Interviewer: An arginine on the regulatory protein RecX from Thiocystis meets two aromatic rings and an acid from our starting antibody Fv. Here are the two partners.

Target: MARKLAARGFVEEDIHAVLDHLVAEGFVDEARLAEHYVAERMGKGFGPLRIRGELREKGLEDDLIERSLEPLRDEWPACLADTCDRRFGAEPPVDRAEYGRRARFLEQRGFPTDSIRRVLRWPD

Starting design: VH: QVQLQQSGPELVRPGASVKISCKASGYTFDDQFMNWVKQRPGQGLEWIGWIFALFDVAKYNEKFKGKATLTVDKSSSTAFMQLSSLTSEDSAVYFCATEETNGLDYWGQGTTVTVSS VL: DIVMTQAAFSNPVTLGTSASISCRSSKSLLNRNGNTNLYWYLQRPGQSPQLLIYRASNRYSGVPDRFSGSGSGTDFALRISRVEAEDVGVYYCGQGLGPRDTFGTGTKLELK

Computed backbone of the complex, before any changes:
């Protein structure tokens, strides 16, 4: 349902009003909402830990959230690498302070620390 | 604001081990490098190593490999250094120091370790 | 590893005059983004070291403007104009991470 409303030109900030409308009509498809949300957030460079937290905040059940994330489990490393490359480019950090800032940014984006460690290159 | 509080002085016998702590407050512990520095009486500063808490990964000055072991407890924002097989050469003040902007921005007050027979 | 070299003592100075402390590195501290990874620390008697200058020439927050750093490549200097009694102590230069010494041996500033 949210995908049909987005296709009709609704903006993300208006989703609250749209959800009120759907409740008034007696229908909410949470599985499709989660599917769209995950795809949009992943495309913006957010990792699974953050998206999980955002969906919980929206009131979705944990089982539904995990079913939304599980099909993409093999895509998160590529998402992380792409997010890192877009934000920081190909060059390694110039010093340890920059290394730490990069690590924090990726952690705040919701990527697991083991994955971040494998992607980040140590400074010379 | 940022504060590093180290554990108190230690008087130990040769051959023993000691573990000193450095509790951090006023900043995000996980994304900073915690360094340890040795200073013998009347001597200069000697870098021991650092630990990066987010990944729980440490790097050591070759001189201190096998002597010092760096660990962290992220839940308490506390870094630790264990010194093993103590000798009189290990009698020193030991500092922890954070690497936040581009140097050792904040220093603990130091922990005096005295190894006596 | 990079060796940092300092003289053990500066010439004793009179209050209100200038002092200069030198530091030499065994290789260039210039990184690829144009910054120089050279830092200056002051340790006053009985105290922990404190950061004074980062990236060769930038004063750390709260450091008086009478402290200035200069140099590039392998040769660096810390200048103190209008020396005050609180400036007495040992000055260390330092560079980034390494498994060997990352500090110079220190230069003691004394008053006449």

How should we read what follows?

Designer: Every structure and binding outcome comes from modelling the complex, with nothing measured. Numbering is sequential along each chain. Binder residues are labelled heavy or light, and all others belong to the target. That arginine is Arg96, and the starting design is our initial reference.

Interviewer: Heavy Glu99, in CDR-H3, packs against Arg96 and forms a salt bridge with it. What does Glu99→Asp do?

Designer: It is predicted to be tolerated, and the reference stays. The shorter acid loses the packing but keeps the bridge, which is probably what matters.

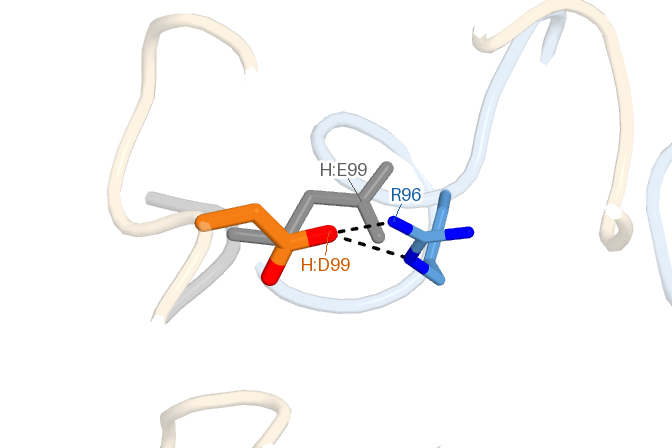
Heavy Glu99→Asp beside Arg96, with the old side chain gray, the new one orange and target residues blue. The close-ups each come from a single predicted structure, whose polar contacts are dashed; the description keeps to bonds found in a majority of the models.

Interviewer: In CDR-H2, heavy Phe52 lies against helical Tyr99, Gly100 and Ala103. What about Phe52→Tyr?

Designer: The modelled interface is about as good, so we keep the reference. Tyrosine loses Gly100, but its ring still covers the other two.

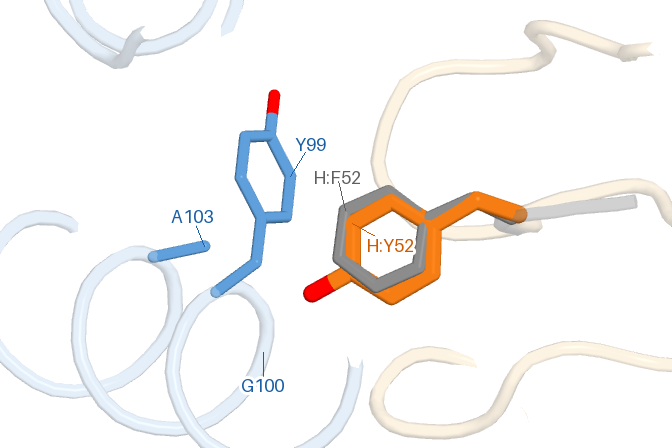
Heavy Phe52→Tyr with Tyr99, Gly100 and Ala103.

Interviewer: Nearby, heavy Phe55 touches Tyr99, Ala103, Thr113, Ile116 and Arg117. How does Phe55→Glu fare?

Designer: This replacement is predicted to be damaging. Glutamate hydrogen-bonds to Tyr99 but gives up Ala103, Thr113 and Ile116. A charge seems a poor match for this largely nonpolar patch.

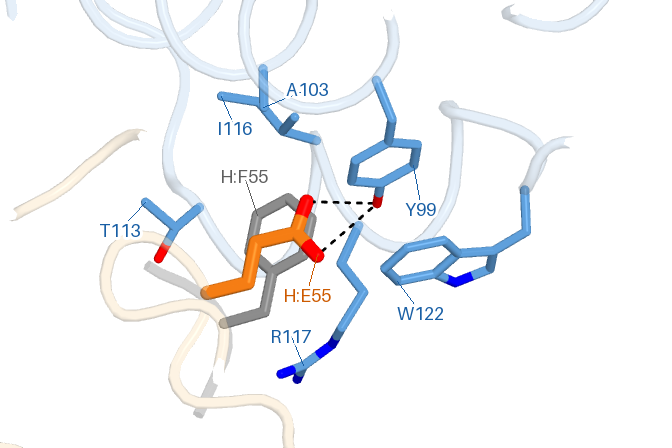
Heavy Phe55→Glu with Tyr99, Ala103, Thr113, Ile116 and Arg117.

Interviewer: Another variant combines heavy Glu99→Asp with light Asn33→Lys/Pro99→Phe. Light Asn33 rests on Val94, and light Pro99, in CDR-L3, has no steady contact. What happens?

Designer: The modelled interface improves, making this the reference. Light Phe99 packs against Asp95, Arg96, Tyr99, Trp122 and Pro123. Light Lys33 bridges to Glu98, though it sits near the like-charged Arg102. The ring's broad coverage may explain the gain, but it is not tested alone.

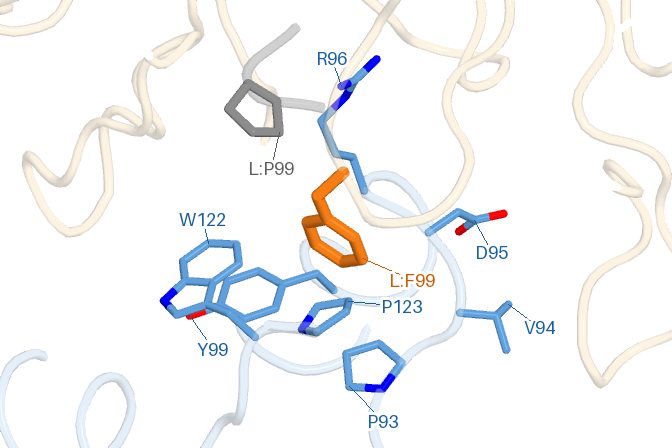
Light Pro99→Phe among Asp95, Arg96, Tyr99, Trp122 and Pro123, with the old binder laid onto the new pose.

Interviewer: Heavy Phe55 now reaches Leu120 as well as its earlier patch. And Phe55→Leu?

Designer: That is predicted to be strongly advantageous and becomes the reference. Leucine keeps Tyr99, Ala103, Thr113 and Ile116, and its backbone hydrogen-bonds to Arg117. Heavy Leu54 gains Arg104, and heavy Lys59 bridges to Asp124. A smaller hydrophobic side chain may let the loop settle better.

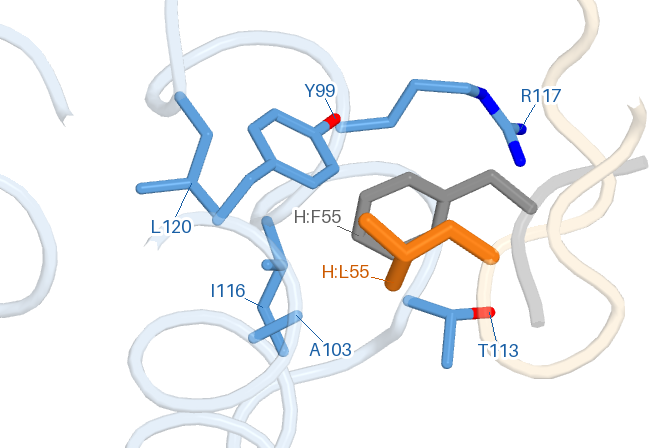
Heavy Phe55→Leu with Tyr99, Ala103, Thr113, Ile116, Arg117 and Leu120.

Interviewer: Heavy Asn102, in CDR-H3, hydrogen-bonds to Asp95, Arg96 and Ala97 in this reference. What comes of Asn102→Arg?

Designer: It is predicted to be tolerated, without displacing the reference. Arginine makes no steady contact, so those bonds appear dispensable.

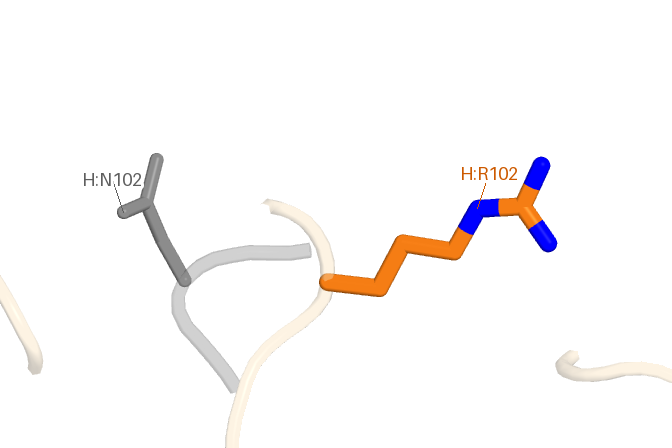
Heavy Asn102→Arg, with the old binder laid onto the new pose and no target residue close enough to draw.

Interviewer: Consider heavy Phe52→Leu with light Asn31→Asp/Phe99→Tyr. Heavy Phe52 covers its helical patch, light Asn31 touches Val94, and light Phe99 spans Pro93 and its earlier partners.

Designer: The modelled interface deteriorates. Heavy Leu52 keeps only Tyr99, light Tyr99 keeps only Pro123, and light Asp31 sits near the like-charged Asp95. Lost packing and repulsion could both contribute.

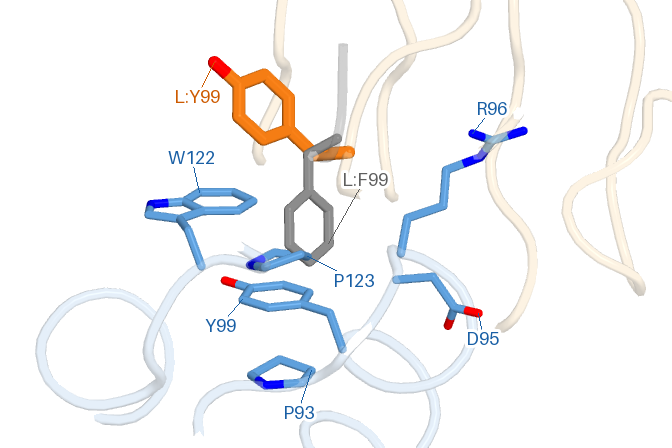
Light Phe99→Tyr with Pro93, Asp95, Arg96, Tyr99, Trp122 and Pro123.

Interviewer: What about heavy Phe52→His with light Gly98→Arg/Phe99→Ser? That changes the same two rings, plus a glycine grazing Pro123.

Designer: The combination is predicted to be damaging. Histidine hardly reaches the helix, and serine offers just a hydrogen bond to the Pro123 backbone. Light Arg98 packs against Asp124, apparently too little to replace two packed rings.

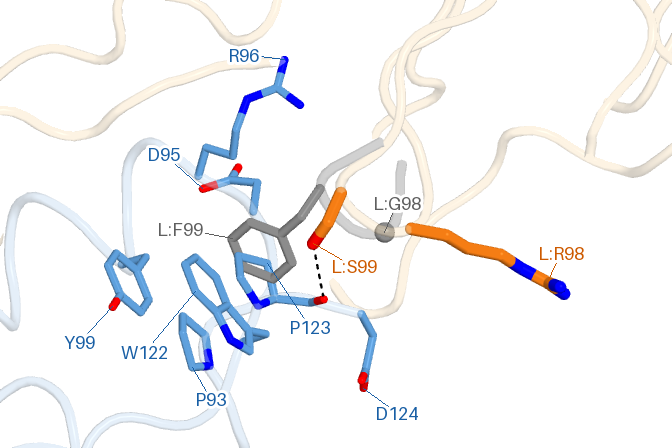
Light Gly98→Arg/Phe99→Ser with Arg96, Tyr99, Trp122, Pro123 and Asp124.

Interviewer: In heavy Asp30→Tyr/Leu55→His/Asp99→Glu, the old residues respectively lack steady contact, cover the Ile116 patch and bridge to Arg96. What is the result?

Designer: The modelled interface deteriorates sharply. Tyrosine finds no partner, and glutamate keeps the bridge. Histidine loses Ala103, while the Arg104 and Asp124 contacts that arrived with leucine vanish. I suspect the more polar histidine, though this variant cannot isolate it.

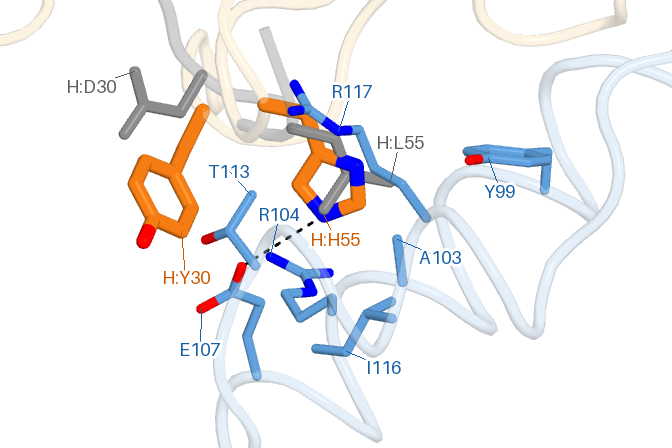
Heavy Asp30→Tyr/Leu55→His with Tyr99, Ala103, Arg104, Thr113, Ile116 and Arg117.

Interviewer: Take heavy Phe52→Tyr/Asn102→Leu with light Asn31→Leu. These positions contact the Gly100 patch, Asp95 through Ala97, and Val94.

Designer: Together they are predicted to be damaging. Heavy Leu102 loses its contacts while the other two keep theirs. Since heavy Arg102 sheds the same bonds at no evident cost, the contacts leave this unexplained.

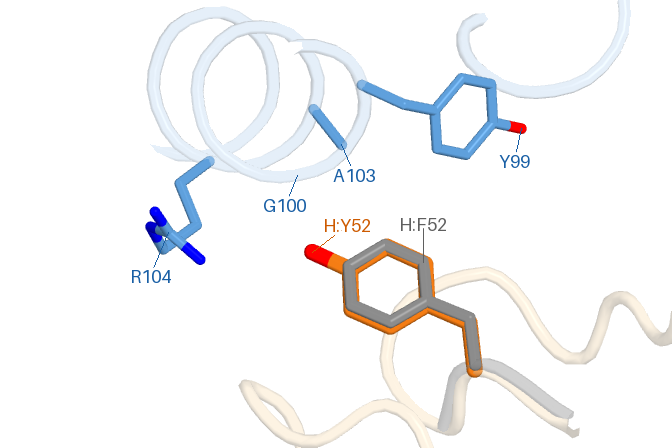
Heavy Phe52→Tyr with Tyr99, Gly100, Ala103 and Arg104.

Interviewer: Heavy Gln32 and heavy Thr101 have no steady contacts, and light Asp101 bridges to Arg96. How does heavy Gln32→Glu/Thr101→Asp with light Asp101→Ser fare?

Designer: It is predicted to be advantageous and becomes the reference. Heavy Glu32 bridges to Arg104, while heavy Asp101 only brushes Ala97 and Arg101. Light Ser101 hydrogen-bonds to Arg96, as do the backbones of light Gly98 and light Arg100. That network may compensate for the lost bridge, but no single replacement can take the credit.

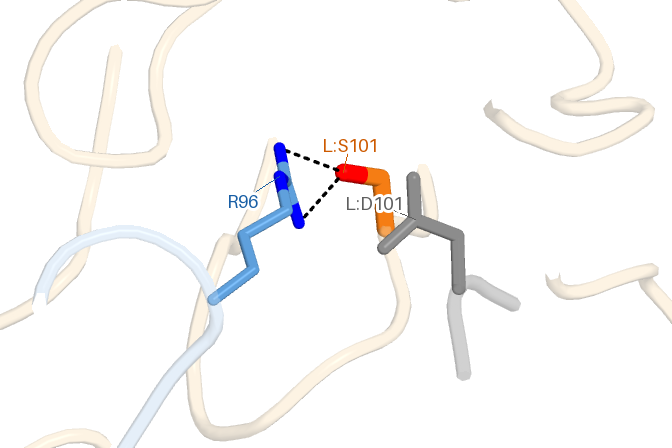
Light Asp101→Ser beside Arg96.

Interviewer: And heavy Asp30→Thr/Gly103→Lys with light Arg100→Ser? Heavy Asp30 has no steady partner, heavy Gly103 grazes Arg96, and light Arg100 has that backbone bond.

Designer: Predicted binding is about unchanged, so the reference stands. Neither new heavy residue engages, and the bridges to Arg104 and Asp124 drop out. Serine keeps the backbone bond, which needs no particular side chain.

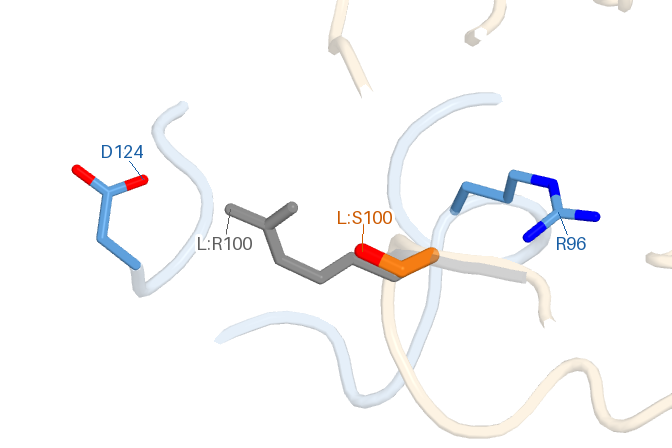
Light Arg100→Ser with Arg96 and Asp124.

Interviewer: Heavy Ala53, in CDR-H2, makes no steady contact. What does Ala53→Pro do?

Designer: Proline is predicted to be tolerated but is not carried forward. It makes no contact either. Heavy Glu32 loses its bridge, which suggests that pairing is not essential.

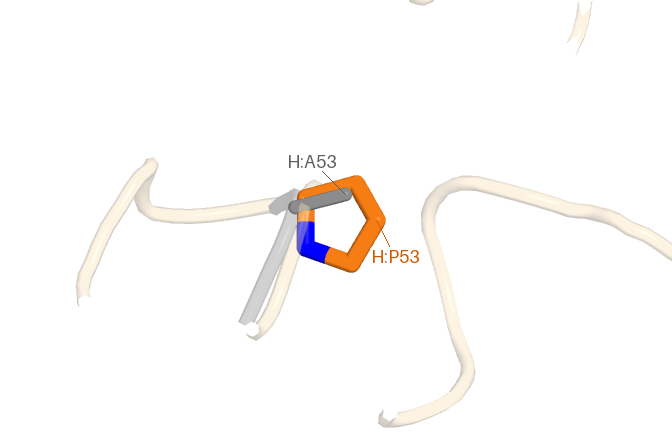
Heavy Ala53→Pro, with no target residue close enough to draw.

Interviewer: What about heavy Asp30→Thr/Asn102→Gly with light Arg100→Ser? Here heavy Asn102, bonded to Asp95 through Ala97, changes along with the partnerless acid and the backbone contact to Arg96.

Designer: The modelled interface holds level, and so the reference remains. Glycine only skims Arg96, and the Arg104 and Asp124 bridges go. New backbone bonds from light Gly96 and light Gly98 to Arg96 may offset this.

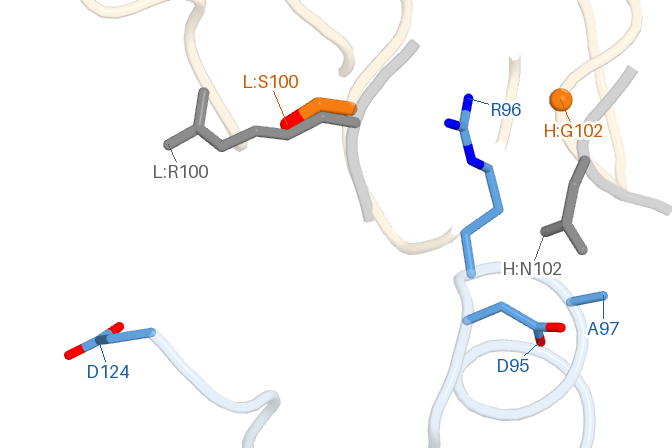
Heavy Asn102→Gly and light Arg100→Ser with Asp95, Arg96, Ala97 and Asp124.

Interviewer: Heavy Asp31 packs against Arg104 and bonds to it through the backbone, heavy Asp99 bridges to Arg96, and heavy Glu100 has no steady contact. What follows from Asp31→Leu/Asp99→Glu/Glu100→Asp?

Designer: This variant is predicted to be damaging. The edited positions keep their contacts, but the Arg104 and Asp124 bridges and the heavy Asn102 bond to Asp95 disappear. Tolerated variants lose those too, so the cause is unclear. Removing an acid beside Arg104 may contribute.

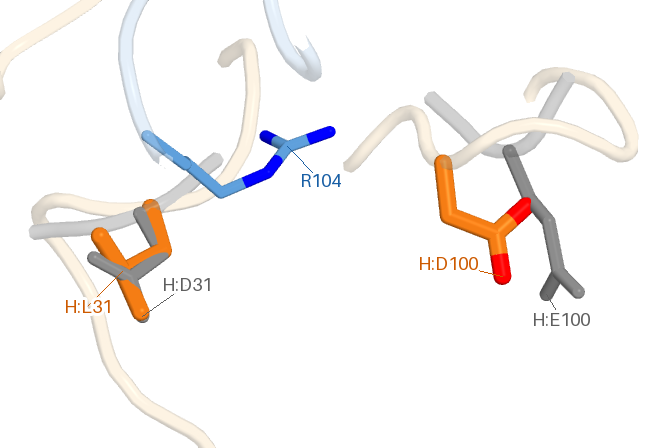
Heavy Asp31→Leu/Glu100→Asp with Arg104.

Interviewer: Which design comes out best?

Designer: The one carrying heavy Gln32→Glu/Phe55→Leu/Glu99→Asp/Thr101→Asp and light Asn33→Lys/Pro99→Phe/Asp101→Ser. It is predicted to bind far better than the start, with a confidently modelled interface.

Final design: VH: QVQLQQSGPELVRPGASVKISCKASGYTFDDEFMNWVKQRPGQGLEWIGWIFALLDVAKYNEKFKGKATLTVDKSSSTAFMQLSSLTSEDSAVYFCATDEDNGLDYWGQGTTVTVSS VL: DIVMTQAAFSNPVTLGTSASISCRSSKSLLNRKGNTNLYWYLQRPGQSPQLLIYRASNRYSGVPDRFSGSGSGTDFALRISRVEAEDVGVYYCGQGLGFRSTFGTGTKLELK

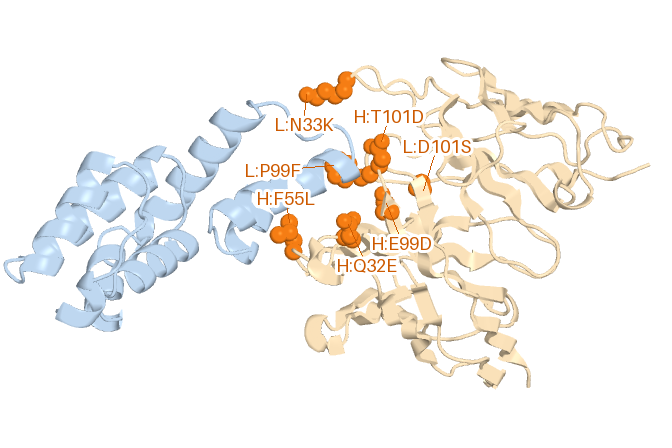
The whole final complex, with the target pale blue, the binder pale orange and side chains that differ from the start as orange spheres.

Interviewer: So what does this target want from a binder?

Designer: The predictions favor surrounding Arg96 with an acid at heavy 99, packing from heavy Phe33 and heavy Trp50, and hydrogen bonds from CDR-L3. They favor leucine at heavy 55 against Ala103 and Ile116, phenylalanine or tyrosine at heavy 52 over the helix, and phenylalanine at light 99 against Tyr99 and Trp122. Acids near Arg104 look suitable, on weaker evidence, and heavy 102 accepts some very different residues. Avoid glutamate at heavy 55 and, judging from combined replacements, histidine there or smaller or more polar substitutes for the phenylalanines at heavy 52 and light 99, apart from tyrosine at heavy 52.